The target is a bacterial protein with an ArsR-type helix-turn-helix domain. Its site is a largely helical surface that mixes nonpolar and charged side chains and runs on into the C-terminal tail. The binder is a 112-residue nanobody, numbered sequentially rather than by an antibody scheme. None of these binders has been made or tested; all structures and effects on binding are predictions.

Target sequence: MDGDLFKAIGDATRRTILDELTEKDGQTLFEICGRLTMKHGSTSSRQAISQHLAMLEQAGLVRTRRQGRYKFHHIDTSPLRSIVERWPIDREEPNP

Starting nanobody: EVQLVESGGGLVQAGGSLRLSCVASGIDDPLFFMAWYRQPPGNERDWVATIIVGVTFYADSVKGRFTVSRDNAKNTLYLQMNSLEPEDTATYYCWDFLRRIWGQGTLVTVSS

The two are predicted to dock like this:
């Protein structure tokens, strides 16, 4: 349902995480935290970012793969593509 | 007051390029769920492209020729249009899905 997916991308930190994964896919929590701090001035704790990643995973926007003791986060655009295909954006007419 | 203003339209020969801009004012959040539409003369408004955060989607008719990008610092959405064809002639509009507002449009005319 569109509401759950839109709620997932409604948070600025989660949008920034998705941008970083679009730029470099397959990152550990440590890498994501570092990029958010260094590039975006984030003050979010590691725990808060981990919770954001869990919410993105629940929404289907992030997949995880474990390799050794490291957990890698990958962006999955399938839910966003499904919105375009199932609910064509051109069918939503604005009413000023 | 939130407003979207498109610019960059004009007359161009077939095979040419144009870059459209859509500037948002009166918003606190970056443009993260936006689209470009176009309305050919005498026809319905057609979907061109959508950007959701950093992920882009394109209509088949423009894929490979048009590119959407965003500059969050300037609250500006761009549409780079290459290899323009006469069939691309239309008024181009940006659309903000969350706020449900249209821009006022910018006319692109592609001559053969």
């Amino acid at each position: 349902m569109d509401g759950d997916l839109f709620k997932a991308i409604g948070d600025a930190t989660r949008r920034t995480i998705l941008d970083e994964l679009t730029e470099k896919d397959g990152q550990t929590l440590f890498e994501i935290c570092g990029r958010l701090t260094m590039k975006h001035g984030s003050t979010s704790s590691r725990q808060a970012i981990s919770q954001h990643l869990a919410m993105l995973e629940q929404a289907g926007l992030v997949r995880t793969r474990r390799q050794g003791r490291y957990k890698f986060h990958h962006i999955d655009t399938s839910p966003l593509r499904s919105i375009v295909e199932r609910w064509p954006i051109d069918r939503e007419e604005p009413n000023p | 007051e939130v407003q979207l203003v498109e610019s960059g339209g004009g007359l161009v020969q077939a095979g040419g390029s144009l870059r459209l801009s859509c500037v948002a004012s009166g918003i606190d959040d970056p443009l993260f769920f936006m689209a470009w539409y176009r309305q050919p003369p005498g026809n319905e408004r057609d979907w061109v492209a959508t950007i959701i955060v950093g992920v882009t989607f394109y209509a088949d008719s423009v894929k490979g020729r048009f590119t959407v990008s965003r500059d969050n610092a300037k609250n500006t959405l761009y549409l780079q249009m290459n290899s323009l064809e006469p069939e691309d002639t239309a008024t181009y509009y940006c659309w903000d899905f969350l706020r449900r507002i249209w821009g006022q449009g910018t006319l692109v005319t592609v001559s053969s």

In the starting model, the nanobody's CDR2 lays Ile52, Val55 and Phe57 against a target patch formed by Thr77, Leu80, Arg81 and Val84. In CDR1, Phe32 and Phe33 cover target Phe6, Ile9 and Arg15. Salt bridges join binder Asp29, Arg70 and Arg100 to target Arg15, Asp19 and Glu92, respectively. This design is the first running best.

Against this target, the Val53→Arg + Phe57→Asp mutant is predicted to be a worse binder than the running best. Binder Val53 rests on target Arg15 and Leu18, and Phe57 on target Leu80, Arg81 and Val84. The mutant cannot be placed reliably, so its contacts are unknown. An arginine beside target Arg15 and a carboxylate against a partly nonpolar patch are both plausible costs, but the double swap cannot separate them.

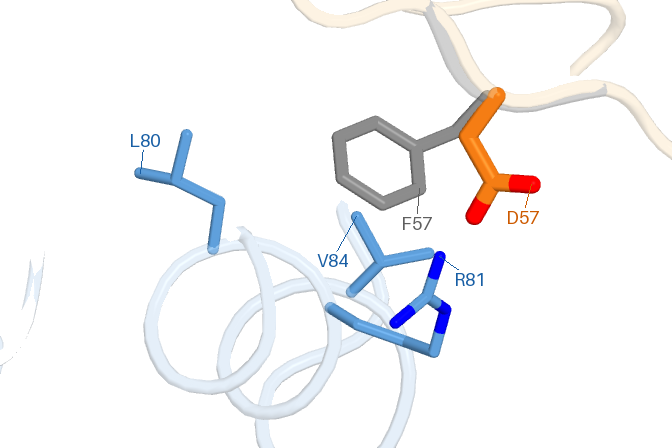
Phe57→Asp near target Leu80, Arg81 and Val84, with the mutant laid onto the earlier pose, the old side chain gray, the new one orange and target residues blue. Throughout, dashed lines are the polar contacts of just the one model drawn; some don't hold up in repeat predictions, and the text doesn't count them.

For Asp29→Asn + Val53→Ile, predicted affinity registers as roughly flat, and the running best stands. The neutral Asn29 gives up the salt bridge and only grazes target Ala12 and Arg15. Ile53 lies against target Leu18 and Asp19, while the backbone hydrogen bond from binder Gly54 to that aspartate disappears. Binder Trp47 leaves target Val84, but Phe33 gains target Ile83, so gains may offset losses.

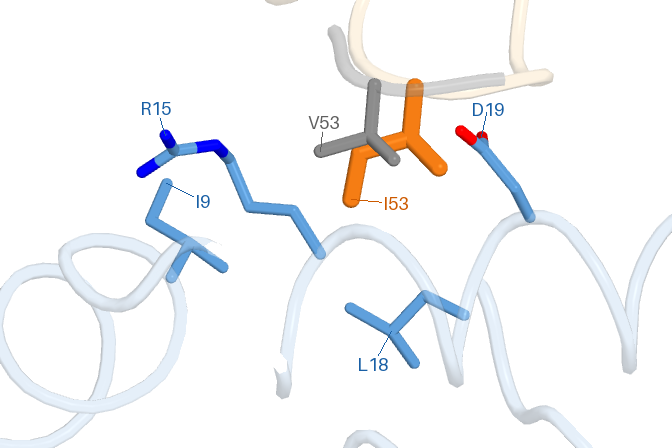
Val53→Ile beside target Ile9, Arg15, Leu18 and Asp19.

In the Phe97→Met mutant, modelled recognition of the target is poorer. The original CDR3 ring sits against target Ile89, and the mutant yields no trustworthy arrangement. A flexible, unbranched methionine may fill this space less firmly.

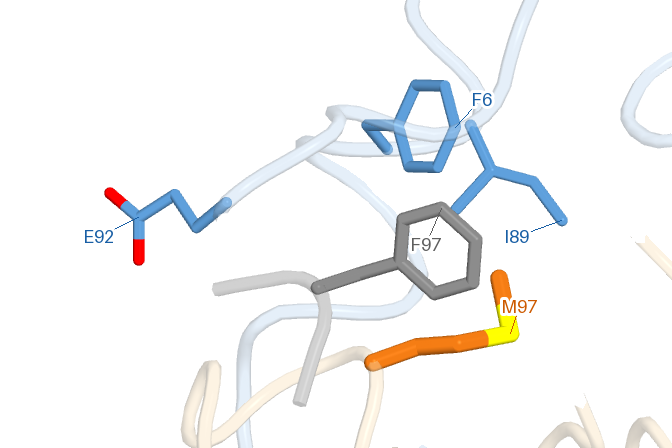
Phe97→Met with target Phe6, Ile89 and Glu92.

With Arg100→Lys in place, predicted binding stays about level, and the swap is not kept. Arg100, in CDR3, pairs with target Glu92. Lysine preserves the positive charge, but the mutant's pose is too uncertain to tell whether the bridge survives.

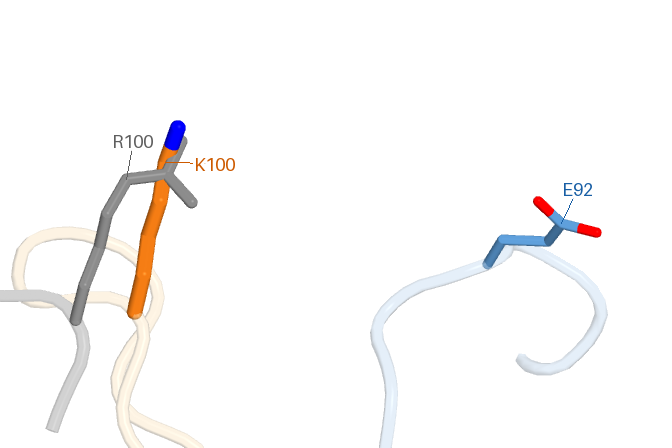
Arg100→Lys and target Glu92.

Consider Phe97→Tyr. Relative to the running best, expected affinity is neither clearly raised nor lowered, so phenylalanine stays. Tyr97 only brushes target Trp87 instead of packing against target Ile89, while binder Phe33 picks up target Ile83. The added hydroxyl appears to be tolerated without offering an advantage.

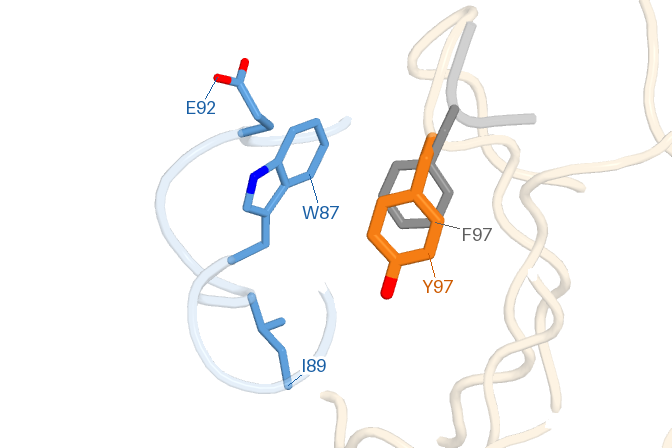
Phe97→Tyr among target Trp87, Ile89 and Glu92.

When binding is computed for Ile52→Val, the result is a gain, and this mutant becomes the running best. Both CDR2 side chains touch target Leu80, but valine is one carbon smaller and the nanobody shifts its pose. Binder Phe32 now reaches target Asp19, Phe33 reaches target Ile83, and Val53 trades target Arg15 for Leu80. The backbone hydrogen bond from binder Gly54 to target Asp19 is lost. The smaller side chain probably lets its neighbours settle more favorably.

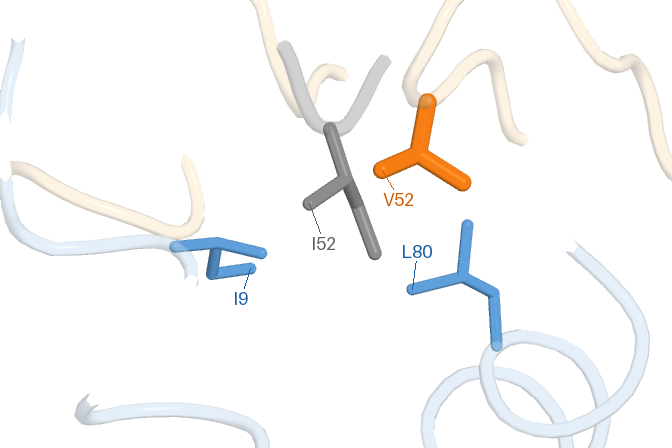
Ile52→Val next to target Ile9 and Leu80.

Toward the target, the Val55→Ile mutant is predicted to be about as good a binder as the running best, and it is set aside. Either CDR2 residue leans on target Thr77. The extra carbon finds no new partner, and binder Phe32 loses its contact with target Asp19.

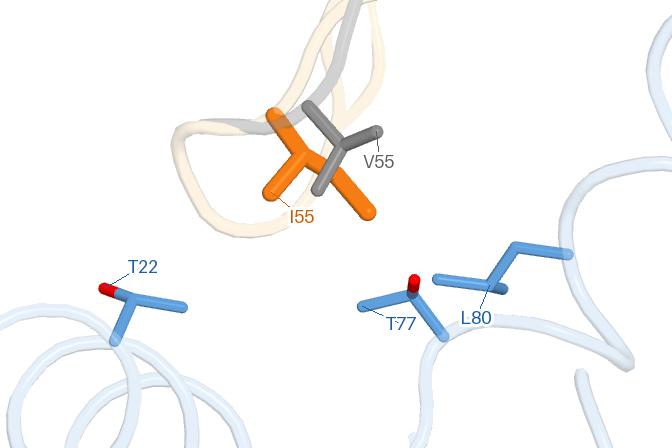
Val55→Ile with target Thr22, Thr77 and Leu80.

For Pro30→Asp, the affinity prediction comes back essentially flat, leaving the running best unchanged. Pro30, in CDR1, scarcely meets target Asp19, whereas Asp30 forms a salt bridge with target Arg15. The pose shifts, bringing binder Trp47 onto target Ile89 and moving Val53 from target Leu80 to Ile9 and Arg15. Target Asp19, however, loses both binder Phe32 and its bridge to binder Arg70. One ion pair seems simply to replace another.

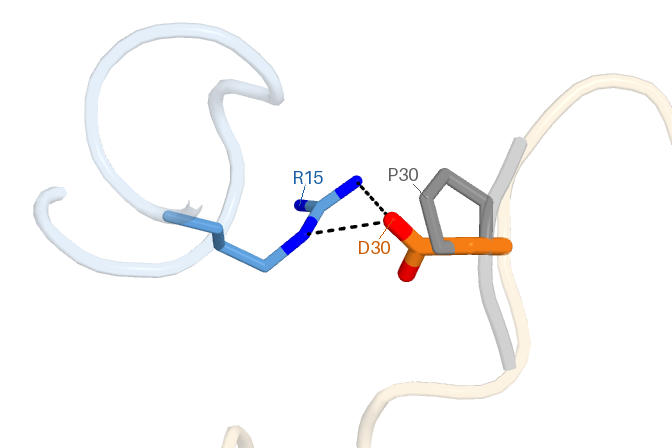
Pro30→Asp and target Arg15, with the old binder laid onto the new pose.

In the Asp29→Ala + Val52→Leu mutant, predicted recognition of the target is far poorer. No dependable pose emerges. Alanine cannot keep the bridge to target Arg15, and leucine puts a larger, differently branched group where valine meets target Leu80. Because an earlier mutant gives up that bridge at little net cost, crowding at binder position 52 is a reasonable suspect, though an unproven one.

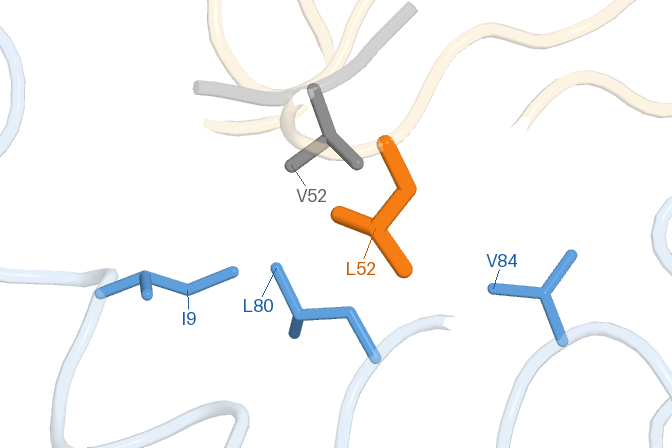
Val52→Leu among target Ile9, Leu80 and Val84.

With Phe57→Tyr + Leu98→Val in place, modelled binding falls. In the running best, Phe57 covers target Leu80, Arg81 and Val84, and Leu98 of CDR3 contacts target Ile9 and Arg15. The mutant's placement is uncertain. The tyrosine hydroxyl may be hard to accommodate, the shorter valine may fail to reach its partners, or both may apply.

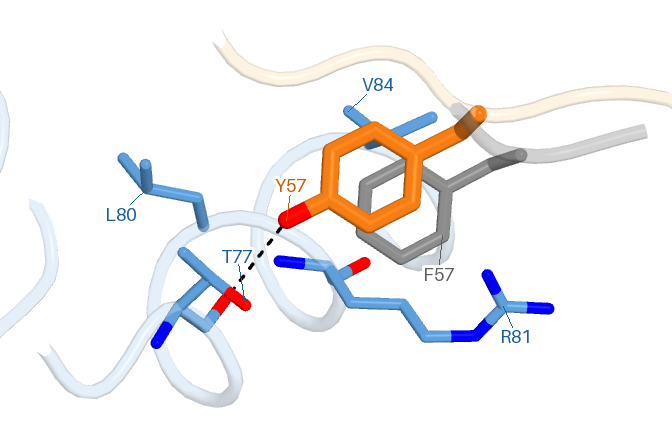
Phe57→Tyr beside target Thr77, Leu80, Arg81 and Val84.

Consider Val53→Ala + Phe97→Leu. Predicted affinity is raised, and both swaps enter the running best. Ala53 sheds the contacts with target Leu18 and Leu80 but keeps a hydrogen bond to target Thr22, which needs only the backbone. Leu97 lies against target Phe6, where the phenylalanine had met target Trp87, and binder Phe33 gains target Val84. A branched aliphatic residue may suit position 97 well, although neither swap can be credited alone.

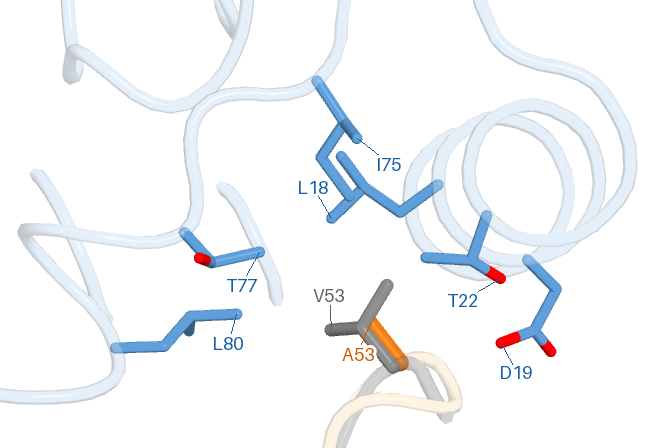
Val53→Ala with target Leu18, Asp19, Thr22, Ile75, Thr77 and Leu80.

When binding is computed for Pro30→Asp + Ala35→Leu + Arg100→Lys, the result is a loss relative to the running best. Unlike the proline, Asp30 bridges to target Arg15, but it also sits near the like charge of target Asp19. Binder position 35 has no lasting contact before or after, and Lys100 drops the bridge to target Glu92. Binder Phe33 also leaves target Ile83, and binder Arg45 leaves target Pro94. Repulsion and lost contacts together may outweigh the new ion pair.

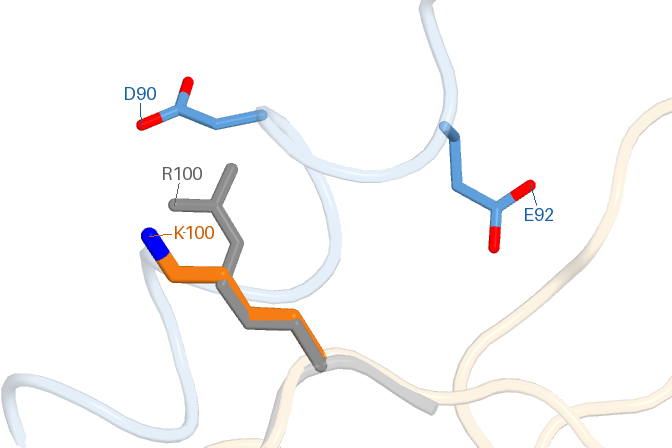
Arg100→Lys near target Asp90 and Glu92.

For this target, the Ala53→Val + Gly54→Asp + Phe57→Tyr mutant is expected to be a far worse binder than the running best. Its structure on the target cannot be settled. Binder Gly54 lies just within reach of target Asp19 and Thr22, so aspartate would add bulk and negative charge beside another acid, while restricting the CDR2 backbone. That is a plausible cause, but the restored valine near target Thr22 and the tyrosine over target Val84 may share the blame.

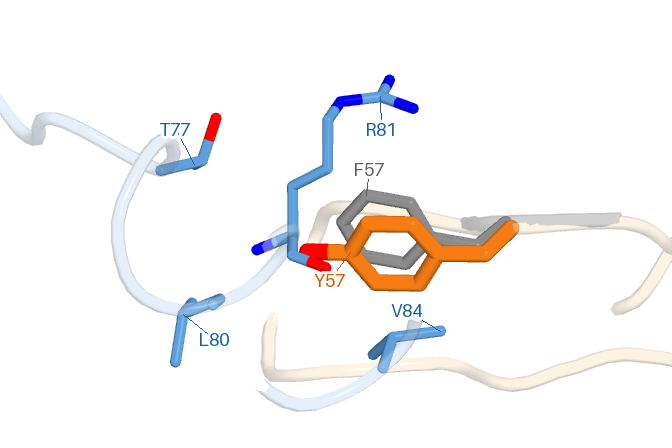
Phe57→Tyr with target Thr77, Leu80, Arg81 and Val84, the mutant laid onto the earlier pose.

For Asp29→Ser + Ala35→Leu + Arg100→Lys, predicted affinity moves up, and all three swaps join the running best. Ser29 holds target Arg15 by a hydrogen bond in place of the salt bridge. Leu35 reaches target Ile89, where alanine had no steady partner, and Lys100 retains only a glancing contact with target Glu92. The same swaps at 35 and 100 lose when combined with Pro30→Asp, so the difference lies at binder positions 29 and 30. Less negative charge there may suit a surface on which target Arg15 has Asp19 for a neighbour.

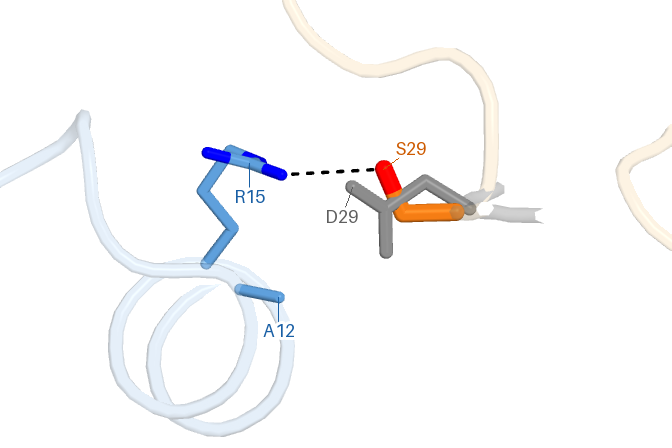
Asp29→Ser beside target Ala12 and Arg15.

In the Phe57→Gln mutant, modelled recognition of the target is better, and the swap is carried forward. Glutamine keeps the ring's contact with target Val84 and relinquishes target Arg81, which binder Val55 takes up. Binder Phe33 gains target Phe6 and Trp47 gains target Pro88, although binder Tyr37 loses its packing on target Ile89. A slim, neutral side chain may let the surrounding surface fit more closely, without tyrosine's bulk or aspartate's charge.

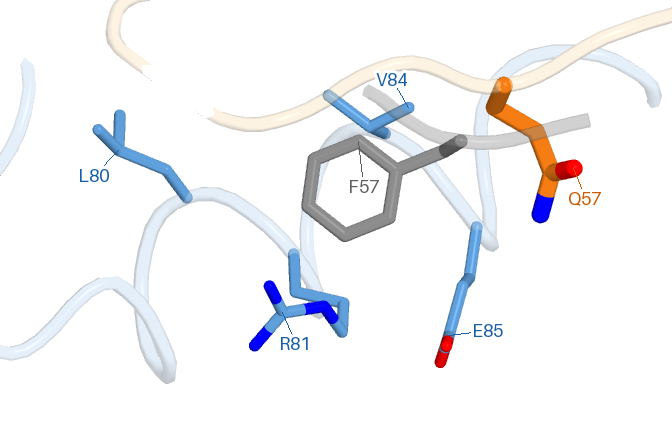
Phe57→Gln with target Leu80, Arg81, Val84 and Glu85.

With Leu98→Met in place, predicted binding falls steeply. Leu98 presses against target Phe6 and Arg15, whereas Met98 meets target Ile9 instead. Farther away, binder Trp47 parts from target Pro88 and Val55 from target Val84. The two side chains are similar in size, so leucine's branched shape is probably what helps seat the nanobody.

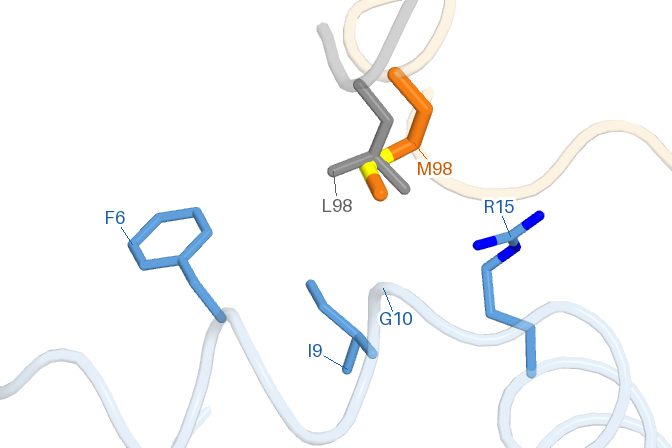
Leu98→Met among target Phe6, Ile9, Gly10 and Arg15.

The best design overall carries Asp29→Ser + Ala35→Leu + Ile52→Val + Val53→Ala + Phe57→Gln + Phe97→Leu + Arg100→Lys. It is predicted to bind far better than the starting nanobody, and its interface is modelled with confidence.

Final nanobody: EVQLVESGGGLVQAGGSLRLSCVASGIDSPLFFMLWYRQPPGNERDWVATIVAGVTQYADSVKGRFTVSRDNAKNTLYLQMNSLEPEDTATYYCWDLLRKIWGQGTLVTVSS

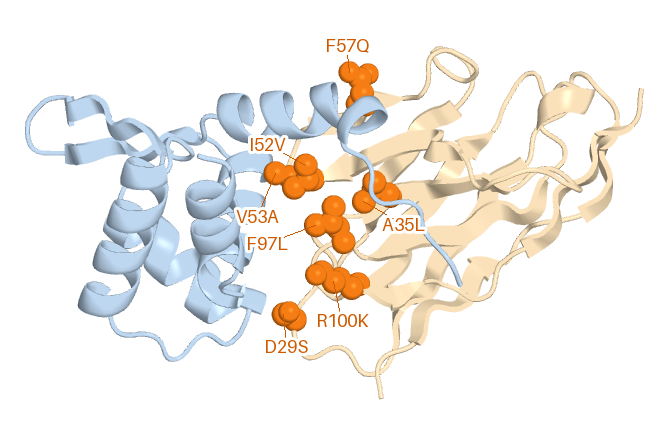
The whole final complex, with the target pale blue, the binder pale orange and the side chains that differ from the start shown as orange spheres.

The predictions favor a binder that covers this target's nonpolar surface with closely fitted side chains. Binder Phe32 spans target Ile9, Arg15, Leu18 and Asp19, while binder Phe33, Leu97 and Leu98 gather around target Phe6. In the final model, binder Leu35 and Leu97 meet target Trp87, to which binder Tyr37 makes a hydrogen bond. The framework extends the interface, with Trp47, Arg45 and Trp102 resting on the target's C-terminal prolines.

In CDR2, the predictions favor modest size: valine at 52 against target Leu80, valine at 55 against target Thr77, Arg81 and Val84, and glutamine at 57 against target Val84. Only the gains at 52 and 57 are isolated by single swaps; the other retained changes, including Ala53, arrive in groups. At the polar edge, a serine at binder position 29 suffices for target Arg15, binder Arg70 and Asn72 engage target Asp19, and the bridge to target Glu92 appears dispensable.

The clearest thing to avoid, according to the predictions, is methionine at binder position 97 and especially at 98. Combined swaps also warn, less directly, against leucine at 52, arginine at 53, aspartate or tyrosine at 57, and extra negative charge close to target Asp19.